The starting design was a 115-residue nanobody modelled against the bacterial small ribosomal subunit protein bS6. Structures and outcomes here were all computed, so each change in binding is a prediction rather than a measurement.

Target: MKYEIMAIYKNDLGEEGAANLSKKMQEIITSLGAKVVETNFWGRRKFAYEINHSTEGFYDVISIECESSIVAKLRVKLNLLSGLVRYLITAQK

Starting nanobody: QVQLQESGGGLVQAGGSLRLSCAVSGIIVSKAIMYWYRQAPGKQRELVAIIFLGGDTEYADSAKGRFTISRDNTKNTVYLQMDNLKPEDTAVYYCNAQRGRDDYWGQGTQVTVSS

Predicted complex (target, then binder):
Amino acid sequence: MKYEIMAIYKNDLGEEGAANLSKKMQEIITSLGAKVVETNFWGRRKFAYEINHSTEGFYDVISIECESSIVAKLRVKLNLLSGLVRYLITAQK
Amino acid sequence: QVQLQESGGGLVQAGGSLRLSCAVSGIIVSKAIMYWYRQAPGKQRELVAIIFLGGDTEYADSAKGRFTISRDNTKNTVYLQMDNLKPEDTAVYYCNAQRGRDDYWGQGTQVTVSS
């Protein structure tokens, strides 16, 4: 089954810190037996959700292939990652 | 065959320190993400610390600043240094490795922190 992970990394990590966090994400994914199909690191972007103060962050989109049972395990591990502000995992097709 | 064996638990006074060890065979610790979990009586098992392939670490909020995960690649051993221990740290501590759908656990080591 295919999934897409959209991740937002803290702006104050900088580009190097965000890239490092993307690497940690991919290590967790592969260690669980999931396949990283494609990555698309968008870099720094402004996001309009929070308009009280200008919100920027690093956007990363990771396409993976795994069994649905792995998604719950993935969430447990992702929730420990410092600098991961938000992520959304959606099933594809 | 993969085996993980924890040691170093025991009884310690609040504010004290313990170092847990996890001797590993069948997996090279530098080629796997290694975890420490703990389970207090009546609670669900919780993830405490992670060490990644490159040596970077992450911690649960309850452990930050007090616990340090590390590894010795020559001894194929993972450690959890626990400082400034509190009674709420009382739990069975487990070493864990995940390799695909295979989930490997040690037997656990009891840590008891008295006030």

Numbering runs sequentially along each chain, not by an antibody scheme. The nanobody sat across two target helices, one running through Asn20 to Leu32 and the other through Lys73 to Leu80, and reached the loop residues Leu81 and Ser82. CDR1 and CDR2 covered much of the first helix, with CDR3 at its end. CDR2 also met the loop, and the framework's Tyr37 and Leu47 touched the second helix.

## Mutant 1: E58D

The binder's Glu58 formed a salt bridge with target Lys24, lay against Leu81 and hydrogen-bonded to Ser82. With E58D, predicted binding was reduced. Aspartate kept the loop hydrogen bonds but lost the salt bridge, probably for lack of reach, and binder Leu53 lost its backbone bond to target Glu27.

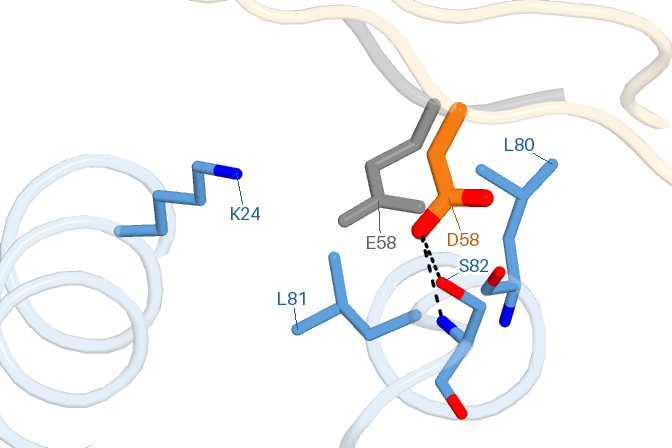
E58D near target Lys24, Leu81 and Ser82, with the old side chain gray, the new one orange and target residues blue. Throughout, dashed lines are the polar contacts of just the one model drawn; a bond that most other predictions lack is treated as absent in the text.

## Mutant 2: F52Y, L53I, G100R

The binder's Phe52 rested on target Lys24, Glu27, Ile28 and Leu81, while Leu53 and Gly100 made backbone hydrogen bonds to target Glu27 and Ser31, respectively. Replacing all three gave a large predicted loss. No reliable pose emerged, and no single replacement could be blamed.

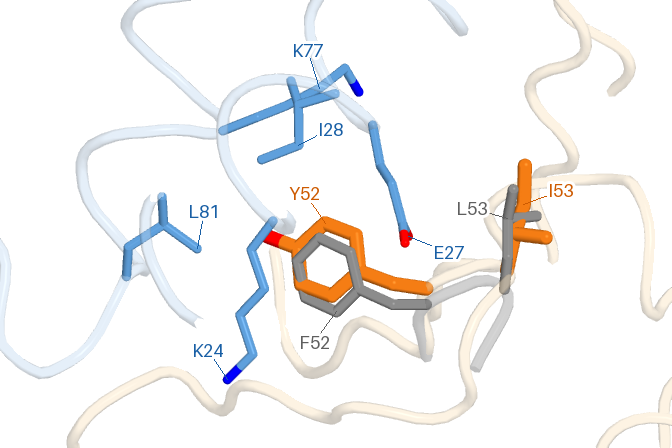
F52Y and L53I overlaid on the earlier pose, near target Lys24, Glu27, Ile28 and Leu81.

## Mutant 3: Q98L

Gln98 in CDR3 touched target Leu32. The leucine mutant was a much poorer predicted binder. Leu98 added contacts with target Ser31 and Lys77, but CDR2 lost hydrogen bonds to Asn20 and the Ser82 backbone. A better local fit may have come at the expense of the opposite edge of the site.

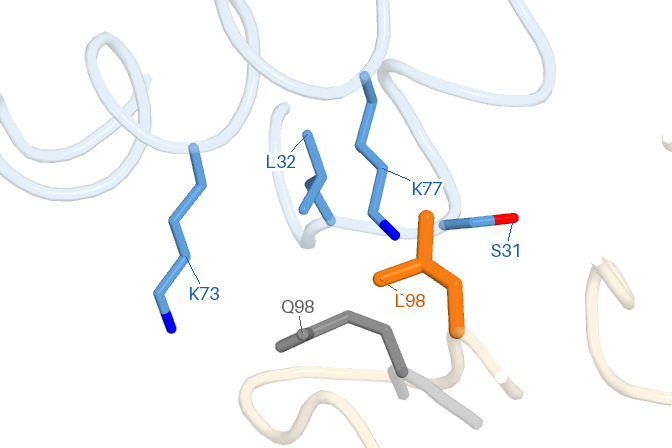
Q98L with target Ser31, Leu32, Lys73 and Lys77.

## Mutant 4: L53R

The binder's Leu53 lay against target Glu27 and bonded to it through the backbone. Arginine here improved predicted binding. It formed a salt bridge with Glu27, plausibly a better partner for that carboxylate than a hydrocarbon side chain. This mutant became the current lead.

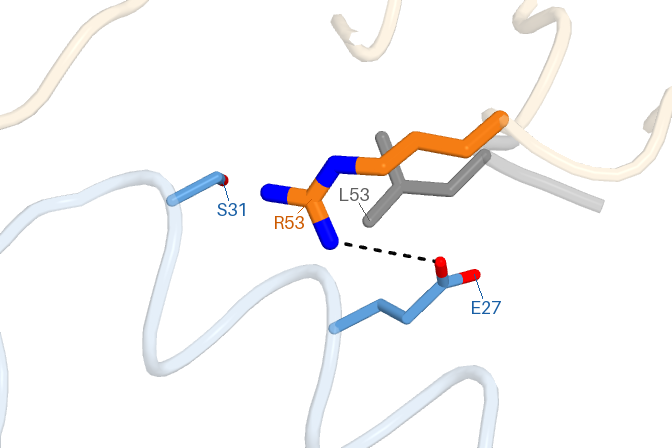
L53R beside target Glu27 and Ser31.

## Mutant 5: I33F, D56Q, N96Q

On the binder, Ile33 nestled against target Glu27, Ile28 and Ser31; Asp56 hydrogen-bonded to target Asn20 and paired with Lys24; and Asn96 only grazed target Lys77. The predicted effect of the three replacements was strongly negative. The mutant could not be placed reliably. Crowding by Phe33 is conceivable, but was never tested alone.

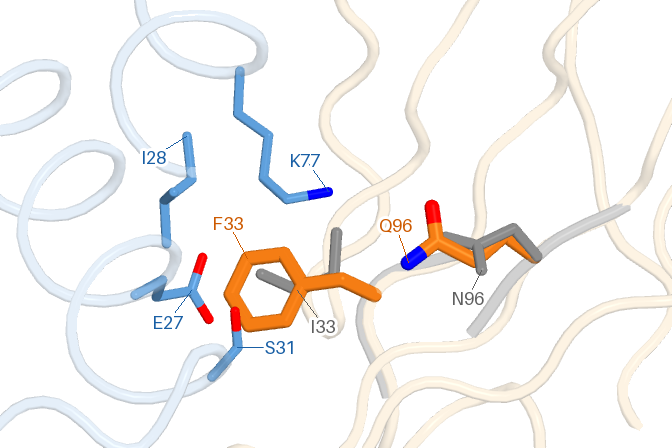
I33F and N96Q overlaid on the earlier pose, near target Glu27, Ile28, Ser31 and Lys77.

## Mutant 6: D56N

This replacement put an amide in place of the binder carboxylate that engaged target Asn20 and Lys24. Predicted binding fell sharply. With no trustworthy pose, there were no contacts to explain why so small a change mattered.

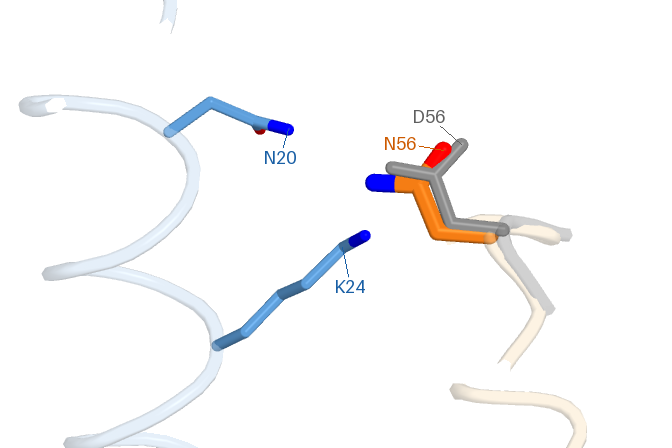
D56N overlaid on the earlier pose, beside target Asn20 and Lys24.

## Mutant 7: F52W

The binder's Phe52 bridged target Lys24, Glu27 and Ile28 on the first helix and Leu81 in the loop. Tryptophan brought a large predicted loss and an uncertain pose. Its double ring may have been too big for the space.

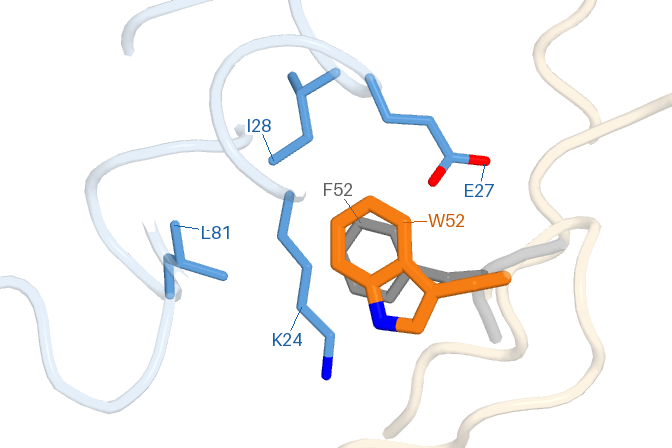
F52W among target Lys24, Glu27, Ile28 and Leu81.

## Mutant 8: D56E

The binder's Asp56, partner to target Asn20 and Lys24, was lengthened by one carbon. Predicted binding was essentially unchanged. Glutamate made the same hydrogen bond and salt bridge, suggesting room for the extra length. It was not carried forward.

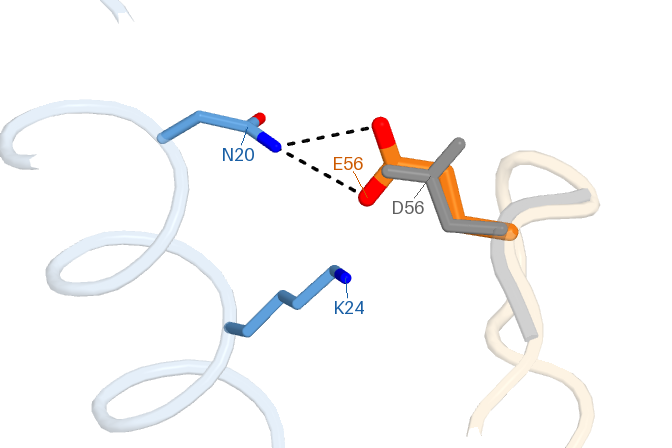
D56E next to target Asn20 and Lys24.

## Mutant 9: D56L

Here the same binder aspartate, with its polar links to target Asn20 and Lys24, gave way to a nonpolar side chain. The mutant was a better predicted binder and became the current lead. Leu56 lay against target Asn20, Lys23 and Lys24, probably exploiting the hydrocarbon stems of the lysines. Binder Arg53 gained hydrogen bonds to target Thr30 and the Glu27 backbone, while the framework's Tyr37 and Leu47 let go of target Lys77. Charge at position 56 was thus dispensable, so its removal alone could not explain D56N.

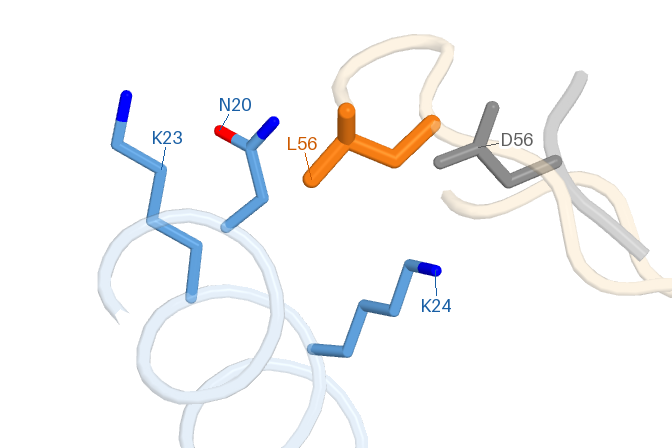
D56L with target Asn20, Lys23 and Lys24.

## Mutant 10: R53F

In the current lead, Arg53 formed a salt bridge with target Glu27, hydrogen-bonded to Thr30 and touched Ser31. Phenylalanine greatly reduced predicted binding. The ring still met Glu27 and Ser31 but could make none of arginine's side-chain bonds, suggesting that polar chemistry mattered more here than bulk.

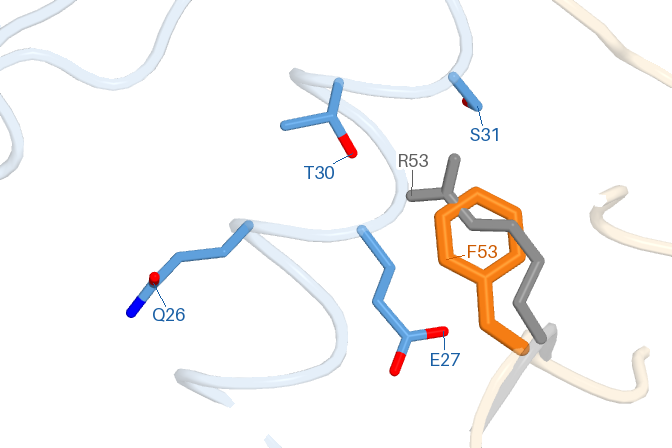
R53F near target Gln26, Glu27, Thr30 and Ser31.

## Mutant 11: R101G

Arg101 in CDR3 touched target Glu67 and Ile70, hydrogen-bonded to Ser69 and made a backbone bond to Lys73. Removing its side chain had a roughly neutral predicted effect. Gly101 instead bonded backbone to backbone with target Ser31, perhaps offsetting the lost contacts. The current lead stayed as it was.

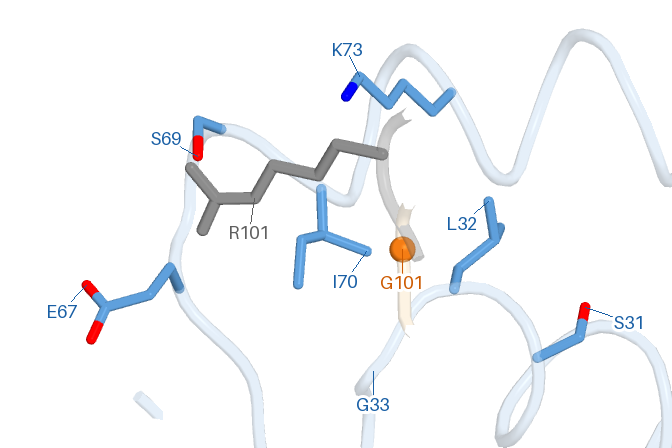
R101G with target Ser31, Glu67, Ser69, Ile70 and Lys73.

## Mutant 12: F52A

The binder's Phe52 now contacted target Lys24, Glu27 and Ile28. Trimming it to alanine produced a far poorer predicted binder with no dependable pose. Together with F52W, this suggested a space that needed filling and suited a single ring.

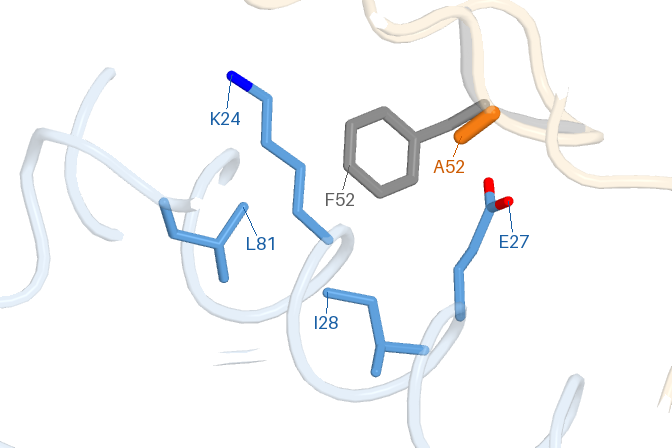
F52A overlaid on the earlier pose, among target Lys24, Glu27, Ile28 and Leu81.

## Mutant 13: E58D

This replacement returned in the current lead, where Glu58 still engaged target Lys24, Leu81 and Ser82. The predicted loss was large. Asp58 held only Ser82, and binder Asp103 lost a salt bridge to target Lys73. Shorter reach again seemed costly, with nothing sufficient to compensate.

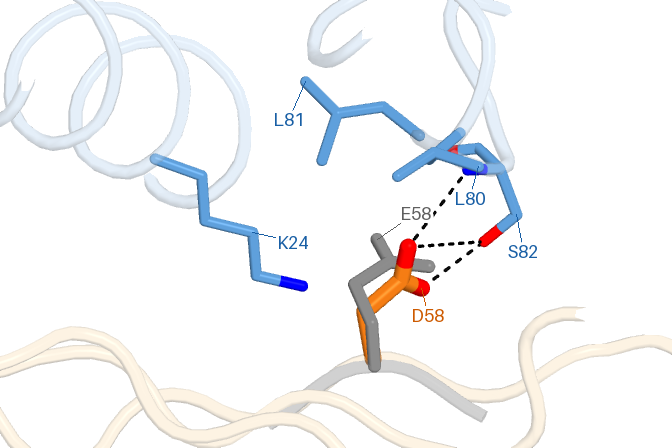
E58D near target Lys24, Leu80, Leu81 and Ser82.

## Mutant 14: I50F

The binder's Ile50 leaned on target Leu80. With phenylalanine, predicted binding was much reduced and the pose was unreliable. A rigid ring may have crowded the second helix.

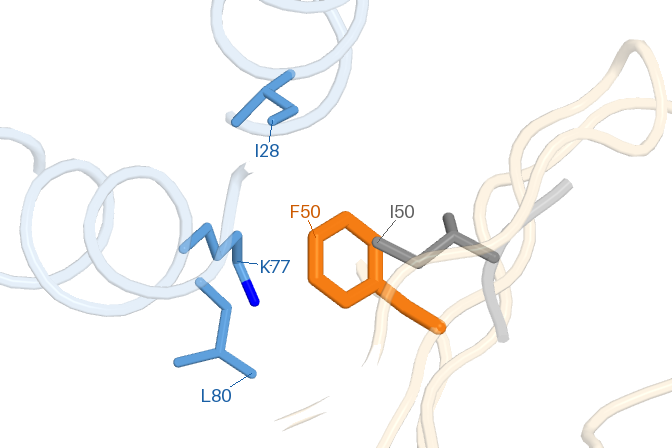
I50F near target Ile28, Lys77 and Leu80.

## Mutant 15: E58D, Q98L, R101G

Three earlier replacements were combined. Binder Glu58 had contacted target Lys24, Leu81 and Ser82; Gln98 had hydrogen-bonded to target Lys77; and Arg101 had reached target Glu67, Ser69, Ile70 and Lys73. The result was a predicted gain, and all three entered the current lead.

Asp58 gripped target Ser82, Leu98 lay against Ser31, Leu32 and Lys77, and the Gly101 backbone bonded to both Ser31 and Lys73. Binder Phe52 also regained target Leu81. Singly, E58D and Q98L had been predicted losses and R101G neutral, although Q98L was tried in the starting design. A more flexible CDR3 may have let both edges of the interface settle together, but no replacement could be credited alone.

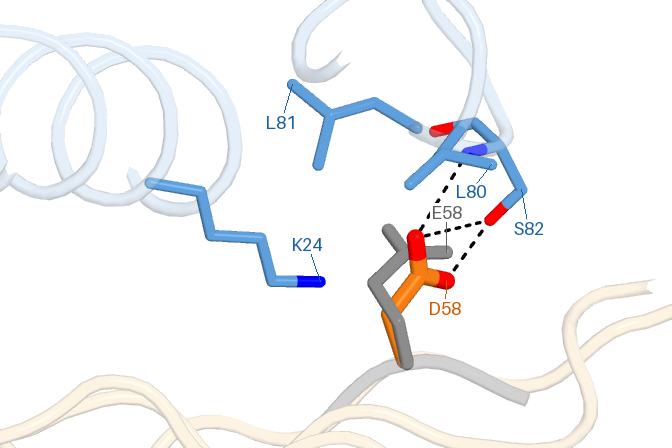
E58D with target Lys24, Leu80, Leu81 and Ser82.

## Mutant 16: L98F

The binder's Leu98 sat against target Ser31, Leu32 and Lys77. Phenylalanine left predicted binding about the same. It touched the same residues, suggesting that either nonpolar side chain could serve, and leucine was kept.

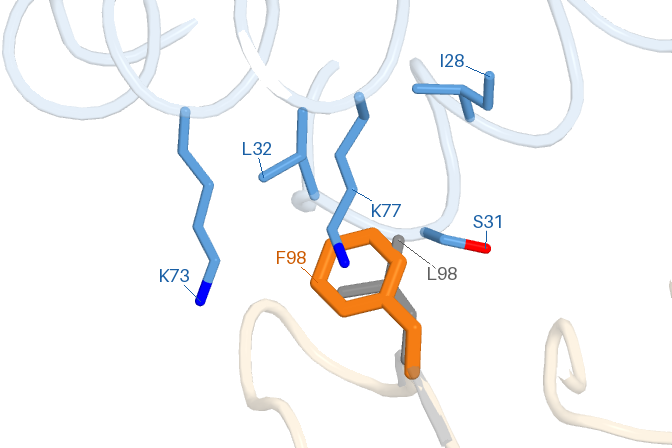
L98F among target Ile28, Ser31, Leu32, Lys73 and Lys77.

## The final design and what the predictions favor

Mutant 15 was the best overall, carrying L53R, D56L, E58D, Q98L and R101G. It was a far better predicted binder than the starting design, with a confidently modelled interface.

Final nanobody: QVQLQESGGGLVQAGGSLRLSCAVSGIIVSKAIMYWYRQAPGKQRELVAIIFRGGLTDYADSAKGRFTISRDNTKNTVYLQMDNLKPEDTAVYYCNALRGGDDYWGQGTQVTVSS

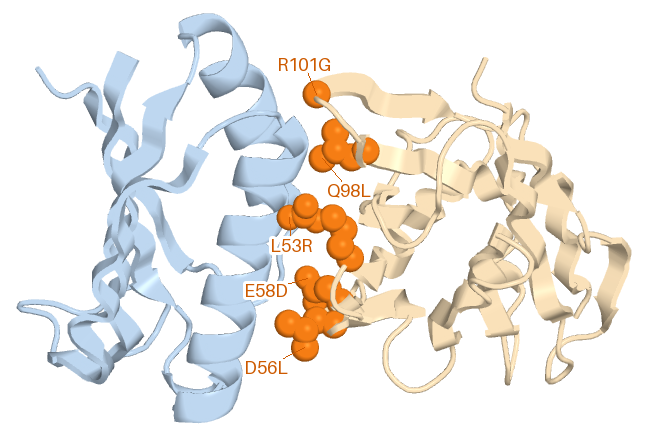
The final complex, with the target pale blue, the binder pale orange and side chains that differ from the start as orange spheres.

The predictions favored a closely fitted nonpolar center: binder Phe52 against target Lys24, Ile28 and Leu81, with Ile33 beside Ile28 and Tyr35 and Leu47 on Leu80. Around it, they favored arginine at binder position 53 for target Glu27 and Thr30, and leucine at 56 against target Lys23 and Lys24.

Position 58 kept an acidic side chain bonded to target Ser82, with aspartate favored only alongside Leu98 and Gly101. In that setting, leucine or phenylalanine at 98 suited target Leu32, while binder Gly100 and Gly101 supplied backbone bonds to target Ser31. The predictions argued against tryptophan or alanine at binder position 52, phenylalanine at 50 or 53, asparagine at 56, and shortening Glu58 on its own.